# Side-chain substitutions in a minibinder for a Paenibacillus larvae amidase

The starting design is a helical minibinder of 72 residues, modelled against N-acetylmuramoyl-L-alanine amidase from Paenibacillus larvae, of which the sequence below may be one domain. All structures and outcomes here are computed predictions, untested by experiment.

Target sequence: MPSFIERIKQAYSEGEEVDMNRTLQLEDWQWKQLYDNMGKAWNAGKFTDWNWMVKIENRCLTVDELAWLNNHILASSL

Starting design: MSLDELAALISRYVRESDDYESVVNLSQMKFIMLLMRKGEASPRARARYKELMVYVEANAEKIDAKMAEVAQ

Modelled complex:
């Protein structure tokens, strides 16, 4: 019989639950839309660092990175 | 070579090169060239394109070598 702690670990993956820096879980069309929209933001002068676009193109942008970048763009738009 | 064919070659370069500087710069150049074809490039994008052309000329040997490898 699995122990109580083993049952908890089976029900929750520590990596899945506590990984606040996980790569965005998007479908192909969502990645493409994100890429196009962020490229438009760059073209409009909302951010300068093209490394964000490379991360999106390679589908390795994380949840924290998206949150930070969106806030930066919002602030630039005020 | 058409702009679309060049863009596809650059996309392969970006996936296959481990030279981070050239990956970033060529990825950006591709995006800007497509904007310019559509007439949508901002003044900052056009200015950045000029800087990227200087970069490409200064690094032509390494970029050409990798492009030839990618094109095979």

The binder lays its second helix across a mostly helical site. Its Val24, Gln28 and Phe31 gather around target Trp50, with Val24 also reaching target Val54, and Phe31 target Tyr35 and Gly39. Binder Tyr20 hydrogen-bonds to target Asn51, and binder Ser27 to target Trp50 and Glu57, the latter also forming a salt bridge with binder Lys30.

Further along, target Asn43 rests against binder Leu35 and hydrogen-bonds with Glu40 and Ser42 in the binder's loop. Target Trp42 meets binder Ile32 and, from the third helix, Arg44 and Ala45.

1. With Q28E and R44K installed, the variant is predicted to bind less well than the starting design, which is kept. Binder Gln28 lies against target Trp50, while binder Arg44 touches target Trp42 and Gly45 and hydrogen-bonds to the Trp42 backbone. The variant cannot be placed reliably. Lysine may be a poor stand-in for the flat guanidinium group, but the two effects are not separated.

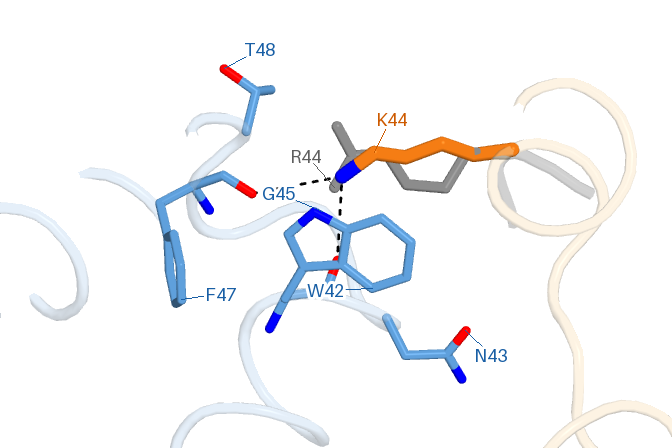
R44K beside target Trp42, Gly45 and Thr48, with the old side chain gray, the new one orange and the target's residues blue. In every panel, a dashed line is a polar contact in that particular model; a bond that most other predictions lack is treated as absent in the text.

2. Grafting Q28K and R44F onto the starting design improves its predicted grip on the target. Binder Lys28 keeps the contact with target Trp50 and adds Trp42, which binder Phe31 now touches too. Binder Phe44 gives up arginine's hydrogen bond but covers target Thr48 as well as Trp42 and Gly45. Broader nonpolar packing plausibly outweighs the lost bond. Both substitutions are carried forward.

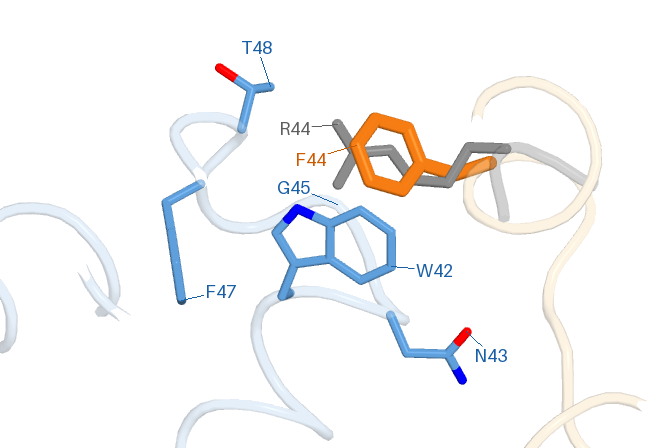
R44F beside target Trp42, Gly45 and Thr48.

3. Binding after F31Y and M53D is predicted to be greatly improved. Binder Tyr31 sits against target Tyr35, Gly39, Trp42 and Trp50 just as phenylalanine does, and position 53, in the binder's third helix, has no lasting contact with the target before or after. The contacts neither explain the gain nor show which substitution supplies it. Both are retained.

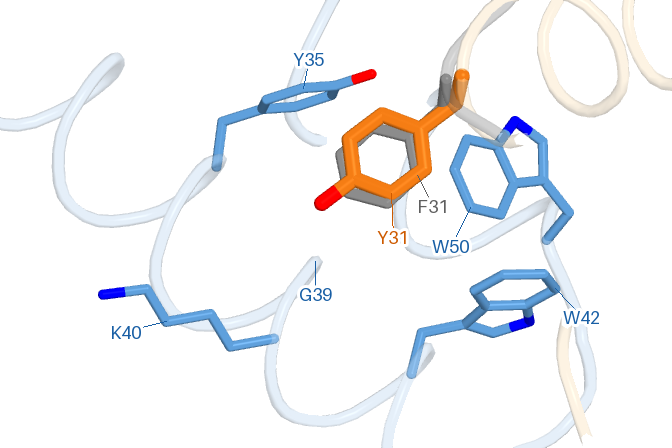
F31Y among target Tyr35, Gly39, Trp42 and Trp50.

4. With K28Y, I32F, A45M and R48V installed, the variant is expected to be a far poorer binder than the best design so far. All four original residues touch target Trp42, and no dependable bound structure emerges once they are replaced. Three bulkier side chains may crowd the indole, while valine may be too short to reach it. The set is dropped.

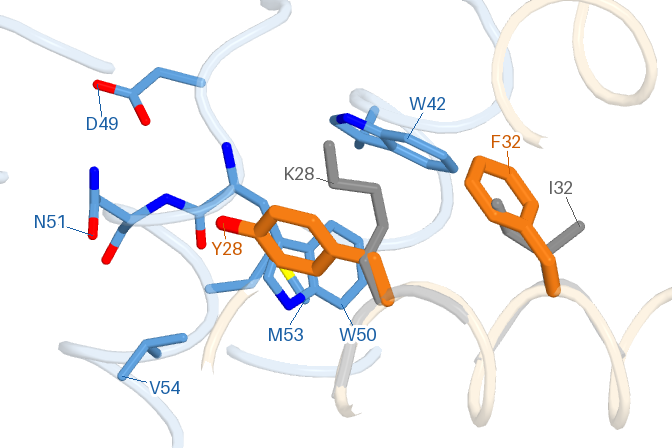
K28Y and I32F near target Trp42 and Trp50, with the variant laid onto the earlier design's pose.

5. Adding L35A and A45I to the best design so far sharply loosens its modelled grip, and neither is kept. Beforehand, binder Leu35 rests on target Asn43 and binder Ala45 on target Trp42; afterwards, the binder's position is uncertain. The pair probably removes useful packing at one spot while forcing a branched side chain into a tight space at another.

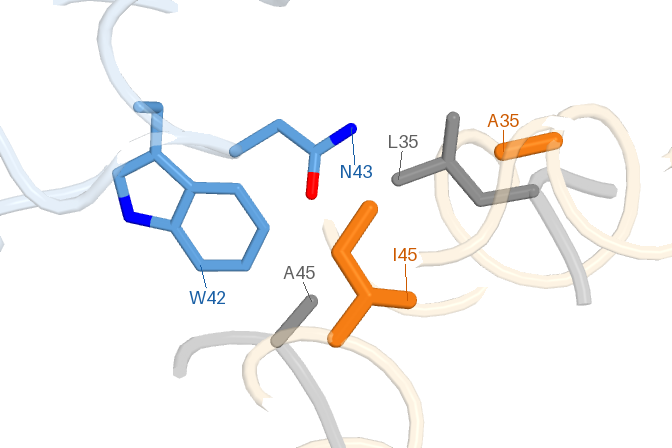
A45I and L35A beside target Trp42 and Asn43.

6. Binding after K28I and A45Q is computed to be much reduced, so both are discarded. Binder Lys28 spans target Trp42 and Trp50, and binder Ala45 adjoins the first of these, but the variant finds no convincing fit. Isoleucine lacks lysine's flexible reach, and glutamine may need more room than a methyl group leaves.

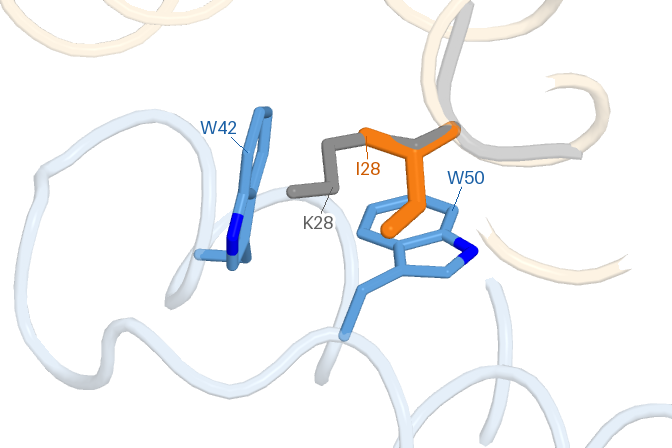
K28I near target Trp42 and Trp50, with the variant superposed on the earlier pose.

7. With I32M and F44M in place, the design is predicted to be a markedly inferior binder and is set aside. The contacts of binder Ile32 with target Trp42, and of binder Phe44 with target Trp42, Gly45 and Thr48, give way to an ill-defined complex. Methionine is also nonpolar, which suggests that shape or rigidity matters at one or both positions.

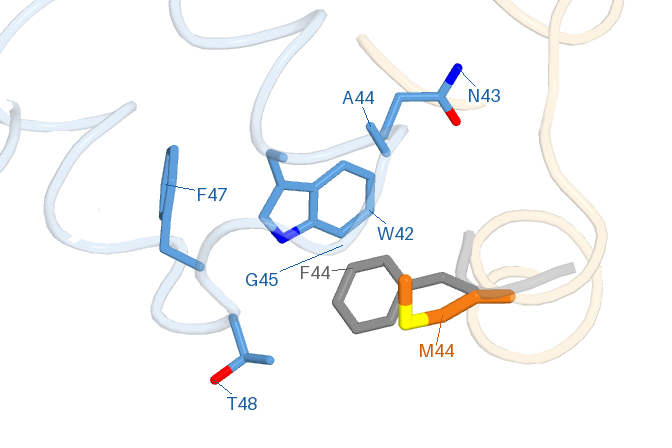
F44M beside target Trp42, Gly45 and Thr48.

8. Grafting K28A, Y31F, A45L and R48Y onto the best design so far greatly weakens its expected hold, and none is adopted. Each replaced residue borders target Trp42, and the variant has no trustworthy placement. Phenylalanine at binder position 31 docks in earlier designs, so the lost fit more likely involves trimming Lys28 or reshaping positions 45 and 48.

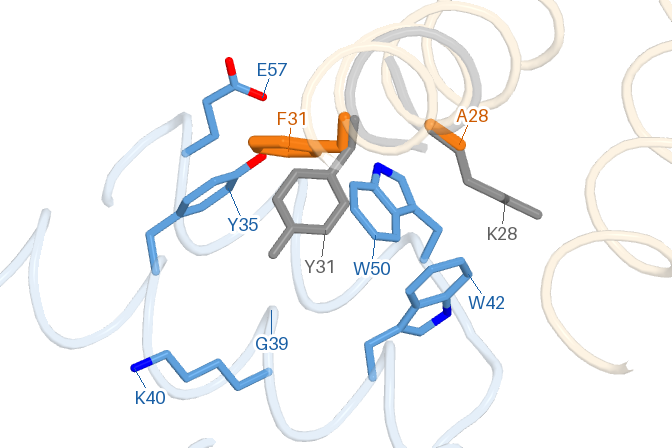
Y31F and K28A near target Tyr35, Trp42 and Trp50, with the variant overlaid on the earlier pose.

9. Predicted binding after S27A and F44D falls steeply, and the pair is rejected. No clear complex is available to inspect, but alanine cannot make binder Ser27's hydrogen bond to target Trp50. Aspartate puts a small, charged group where binder Phe44 covers target Trp42, Gly45 and Thr48, probably sacrificing packing and adding a cost for shedding water.

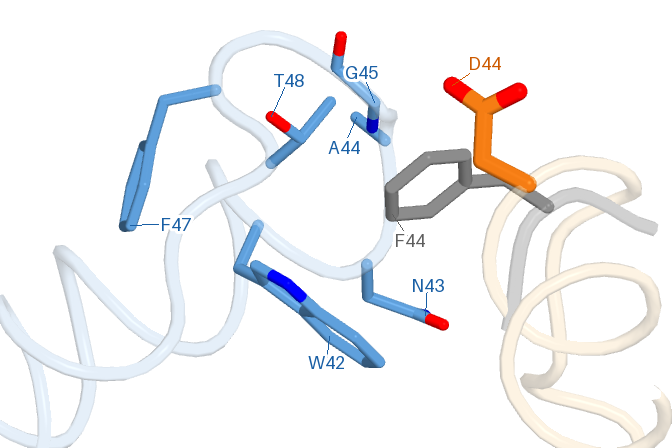
F44D near target Trp42, Gly45 and Thr48, with the variant set in the earlier pose.

10. With K28M, Y31M, L35I and F44R installed, the variant is modelled as a much weaker binder, without a settled orientation, and goes no further. The original residues together cover the site from target Trp50 through Trp42 to Asn43. Losing the rings of binder Tyr31 and Phe44 at once is a plausible cause, although arginine at 44 is compatible with docking in the starting design.

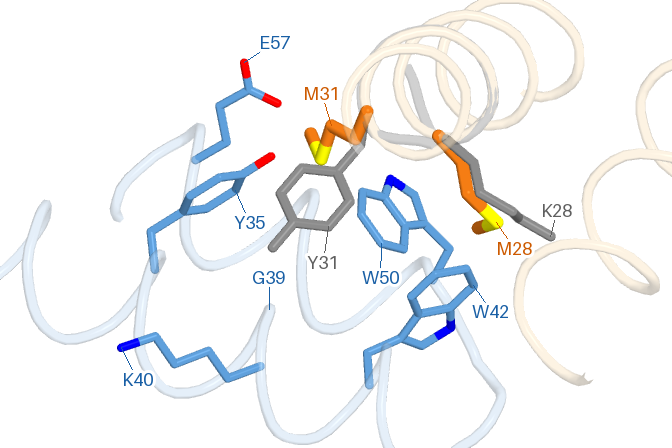
Y31M and K28M near target Tyr35, Trp42 and Trp50, with the variant laid onto the earlier pose.

11. Introducing V24I and A41N into the best design so far severely loosens its predicted grip, so neither stays. Binder Val24 leans on target Trp50, while binder Ala41, in the loop, only grazes target Asn43. These modest contacts do not explain why the variant cannot be docked with any certainty.

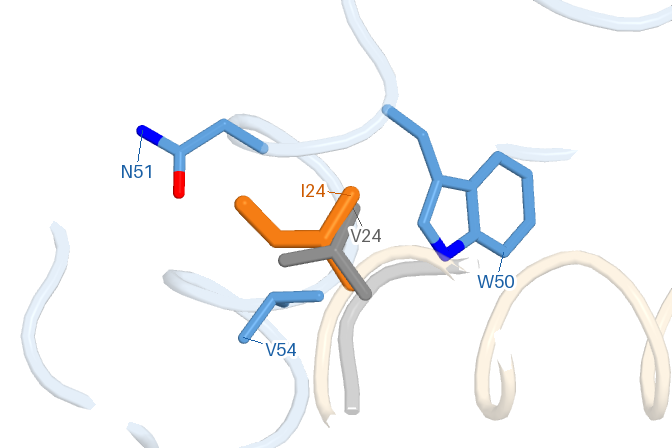
V24I beside target Trp50, Asn51 and Val54.

12. Binding after S27K, Y31L, L35E and S42T is expected to be far weaker, and the variant, which lacks a credible bound structure, is dropped. It removes the serine that hydrogen-bonds to target Trp50 and the ring that meets both target tryptophans, and alters two neighbours of target Asn43. Lost packing or the new charges could be responsible; no single substitution can be blamed.

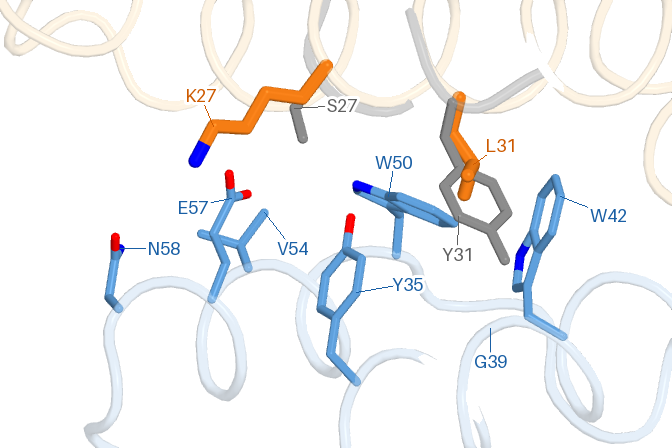
Y31L and S27K near target Tyr35, Trp50 and Glu57, with the variant superposed on the earlier pose.

13. With S27Y and F44S installed, the design is computed to be a far inferior binder and is not retained. Its placement is unresolved. Tyrosine may be too large for the spot where binder Ser27 bonds to target Trp50, and serine offers little of the surface that binder Phe44 presents to target Trp42, Gly45 and Thr48.

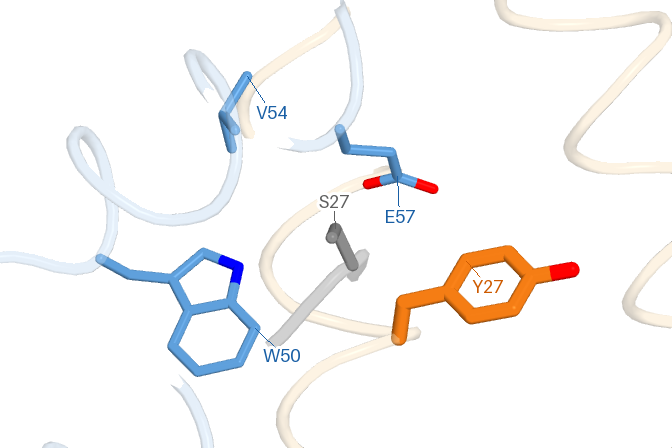
S27Y near target Trp50, Val54 and Glu57, with the variant overlaid on the earlier pose.

14. Grafting V24R and S42T onto the best design so far tightens its predicted grip. Binder Arg24 lies along target Trp50 and Val54, where the preceding valine touches only Trp50. Binder Thr42 preserves serine's packing and hydrogen bonds with target Asn43, and its methyl group may steady the loop. Binder Tyr31 also gains a hydrogen bond to the backbone of target Gly39. Both substitutions are carried forward, their separate contributions unknown.

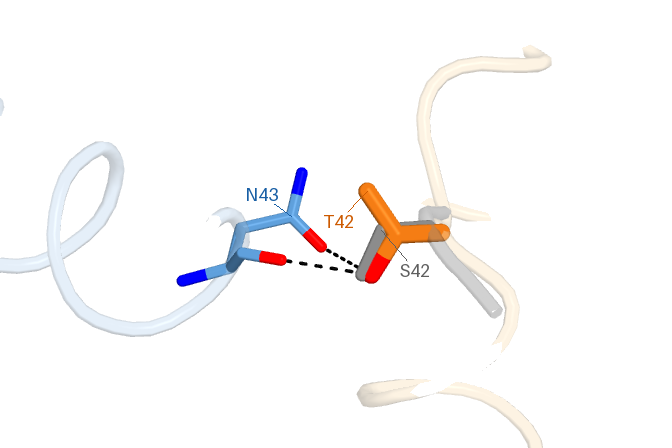
S42T beside target Asn43.

15. Binding after R24V and F44R is predicted to be reduced, so neither reversion is kept. Binder Val24 still meets target Trp50 and Val54. Binder Arg44 hydrogen-bonds to the backbone of target Trp42 and Phe47 but loses phenylalanine's contact with target Thr48, and binder Tyr31 parts from target Trp42. As in the second variant, packing here seems worth more than added hydrogen bonds.

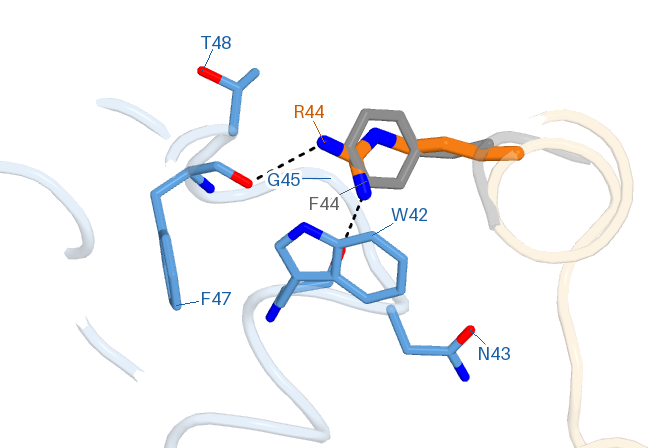
F44R beside target Trp42, Gly45, Phe47 and Thr48.

16. With Y31S and F44Y in place, the variant is expected to bind far less well and is discarded. No reliable complex emerges. Serine removes the ring that binder Tyr31 sets against target Tyr35, Gly39, Trp42 and Trp50, and is probably too short to bond to the Gly39 backbone. That seems the likelier cause, though the extra hydroxyl at binder position 44 may contribute.

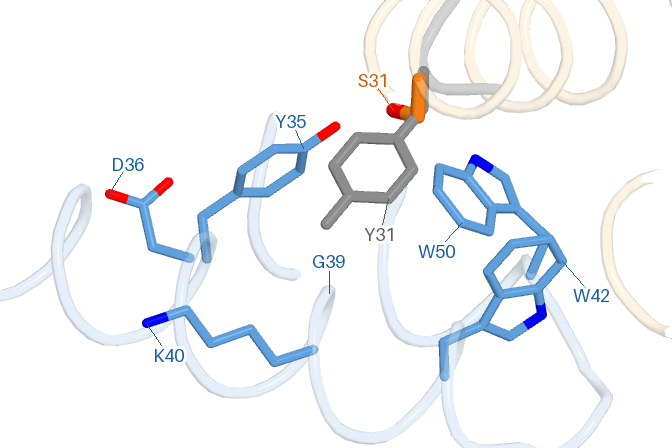
Y31S near target Tyr35, Gly39, Trp42 and Trp50, with the variant set in the earlier pose.

17. Adding S11P, E16N, K28E and M67L to the best design so far strengthens its modelled grip, and all four are kept. Binder Glu28 touches target Trp42 and Trp50 as lysine does, suggesting that reach matters more there than charge. Binder positions 11 and 16, in the first helix, and 67, in the third, make no sustained target contact in either form. Target Glu57 loses its bonds to binder Ser27 and Lys30, and binder Tyr31 its hydrogen bond to target Gly39, so the contacts leave the gain unexplained.

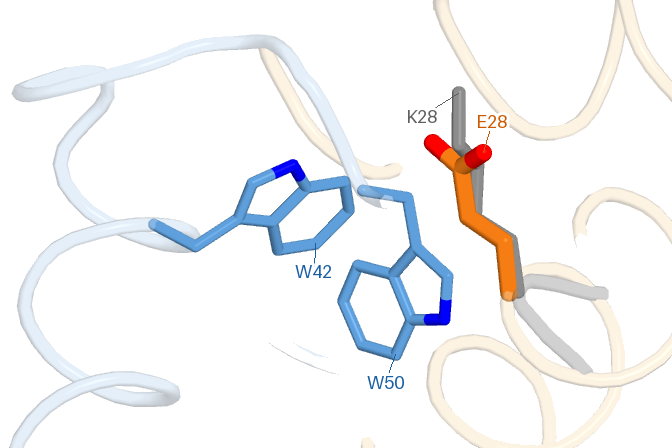
K28E near target Trp42 and Trp50, with the old binder laid onto the new pose.

The seventeenth variant is the best overall, with a confidently modelled interface and far better predicted binding than the starting design. It differs from the start by S11P, E16N, V24R, Q28E, F31Y, S42T, R44F, M53D and M67L.

Final design: MSLDELAALIPRYVRNSDDYESVRNLSEMKYIMLLMRKGEATPFARARYKELDVYVEANAEKIDAKLAEVAQ

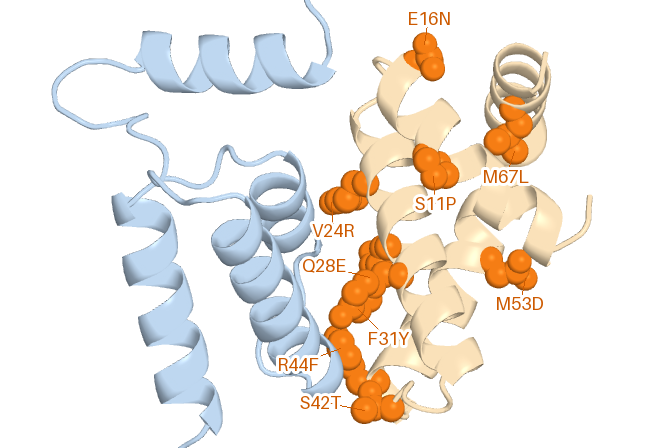
The whole final complex, with the target pale blue, the binder pale orange and the side chains that differ from the start as orange spheres.

The predictions favor a binder that encloses target Trp42 and Trp50 and hydrogen-bonds to target Asn43. On the binder, that means aromatic rings at two positions, Tyr31 against both tryptophans and Phe44 over target Trp42, Gly45 and Thr48. Binder position 28 suits an extended side chain of either charge, lysine or glutamate, and position 24 accommodates arginine along target Trp50 and Val54. Binder Ile32, Ala45 and Arg48 complete the packing around target Trp42. Target Asn43 is held by the binder's Leu35, its Glu40 backbone and a threonine or serine at 42, while binder Tyr20 bonds to target Asn51. The polar links to target Glu57 appear dispensable.

The predictions disfavor variants that remove the ring at binder position 31 or 44, enlarge Ala45, or replace Ser27, Ile32, Leu35 or Arg48. These lessons come from combined substitutions, and both Glu28 and Thr42 appear in poorer variants as well as in the best. Overall, the models prefer close, well-shaped packing around the target's tryptophans to extra hydrogen bonds gained at its expense.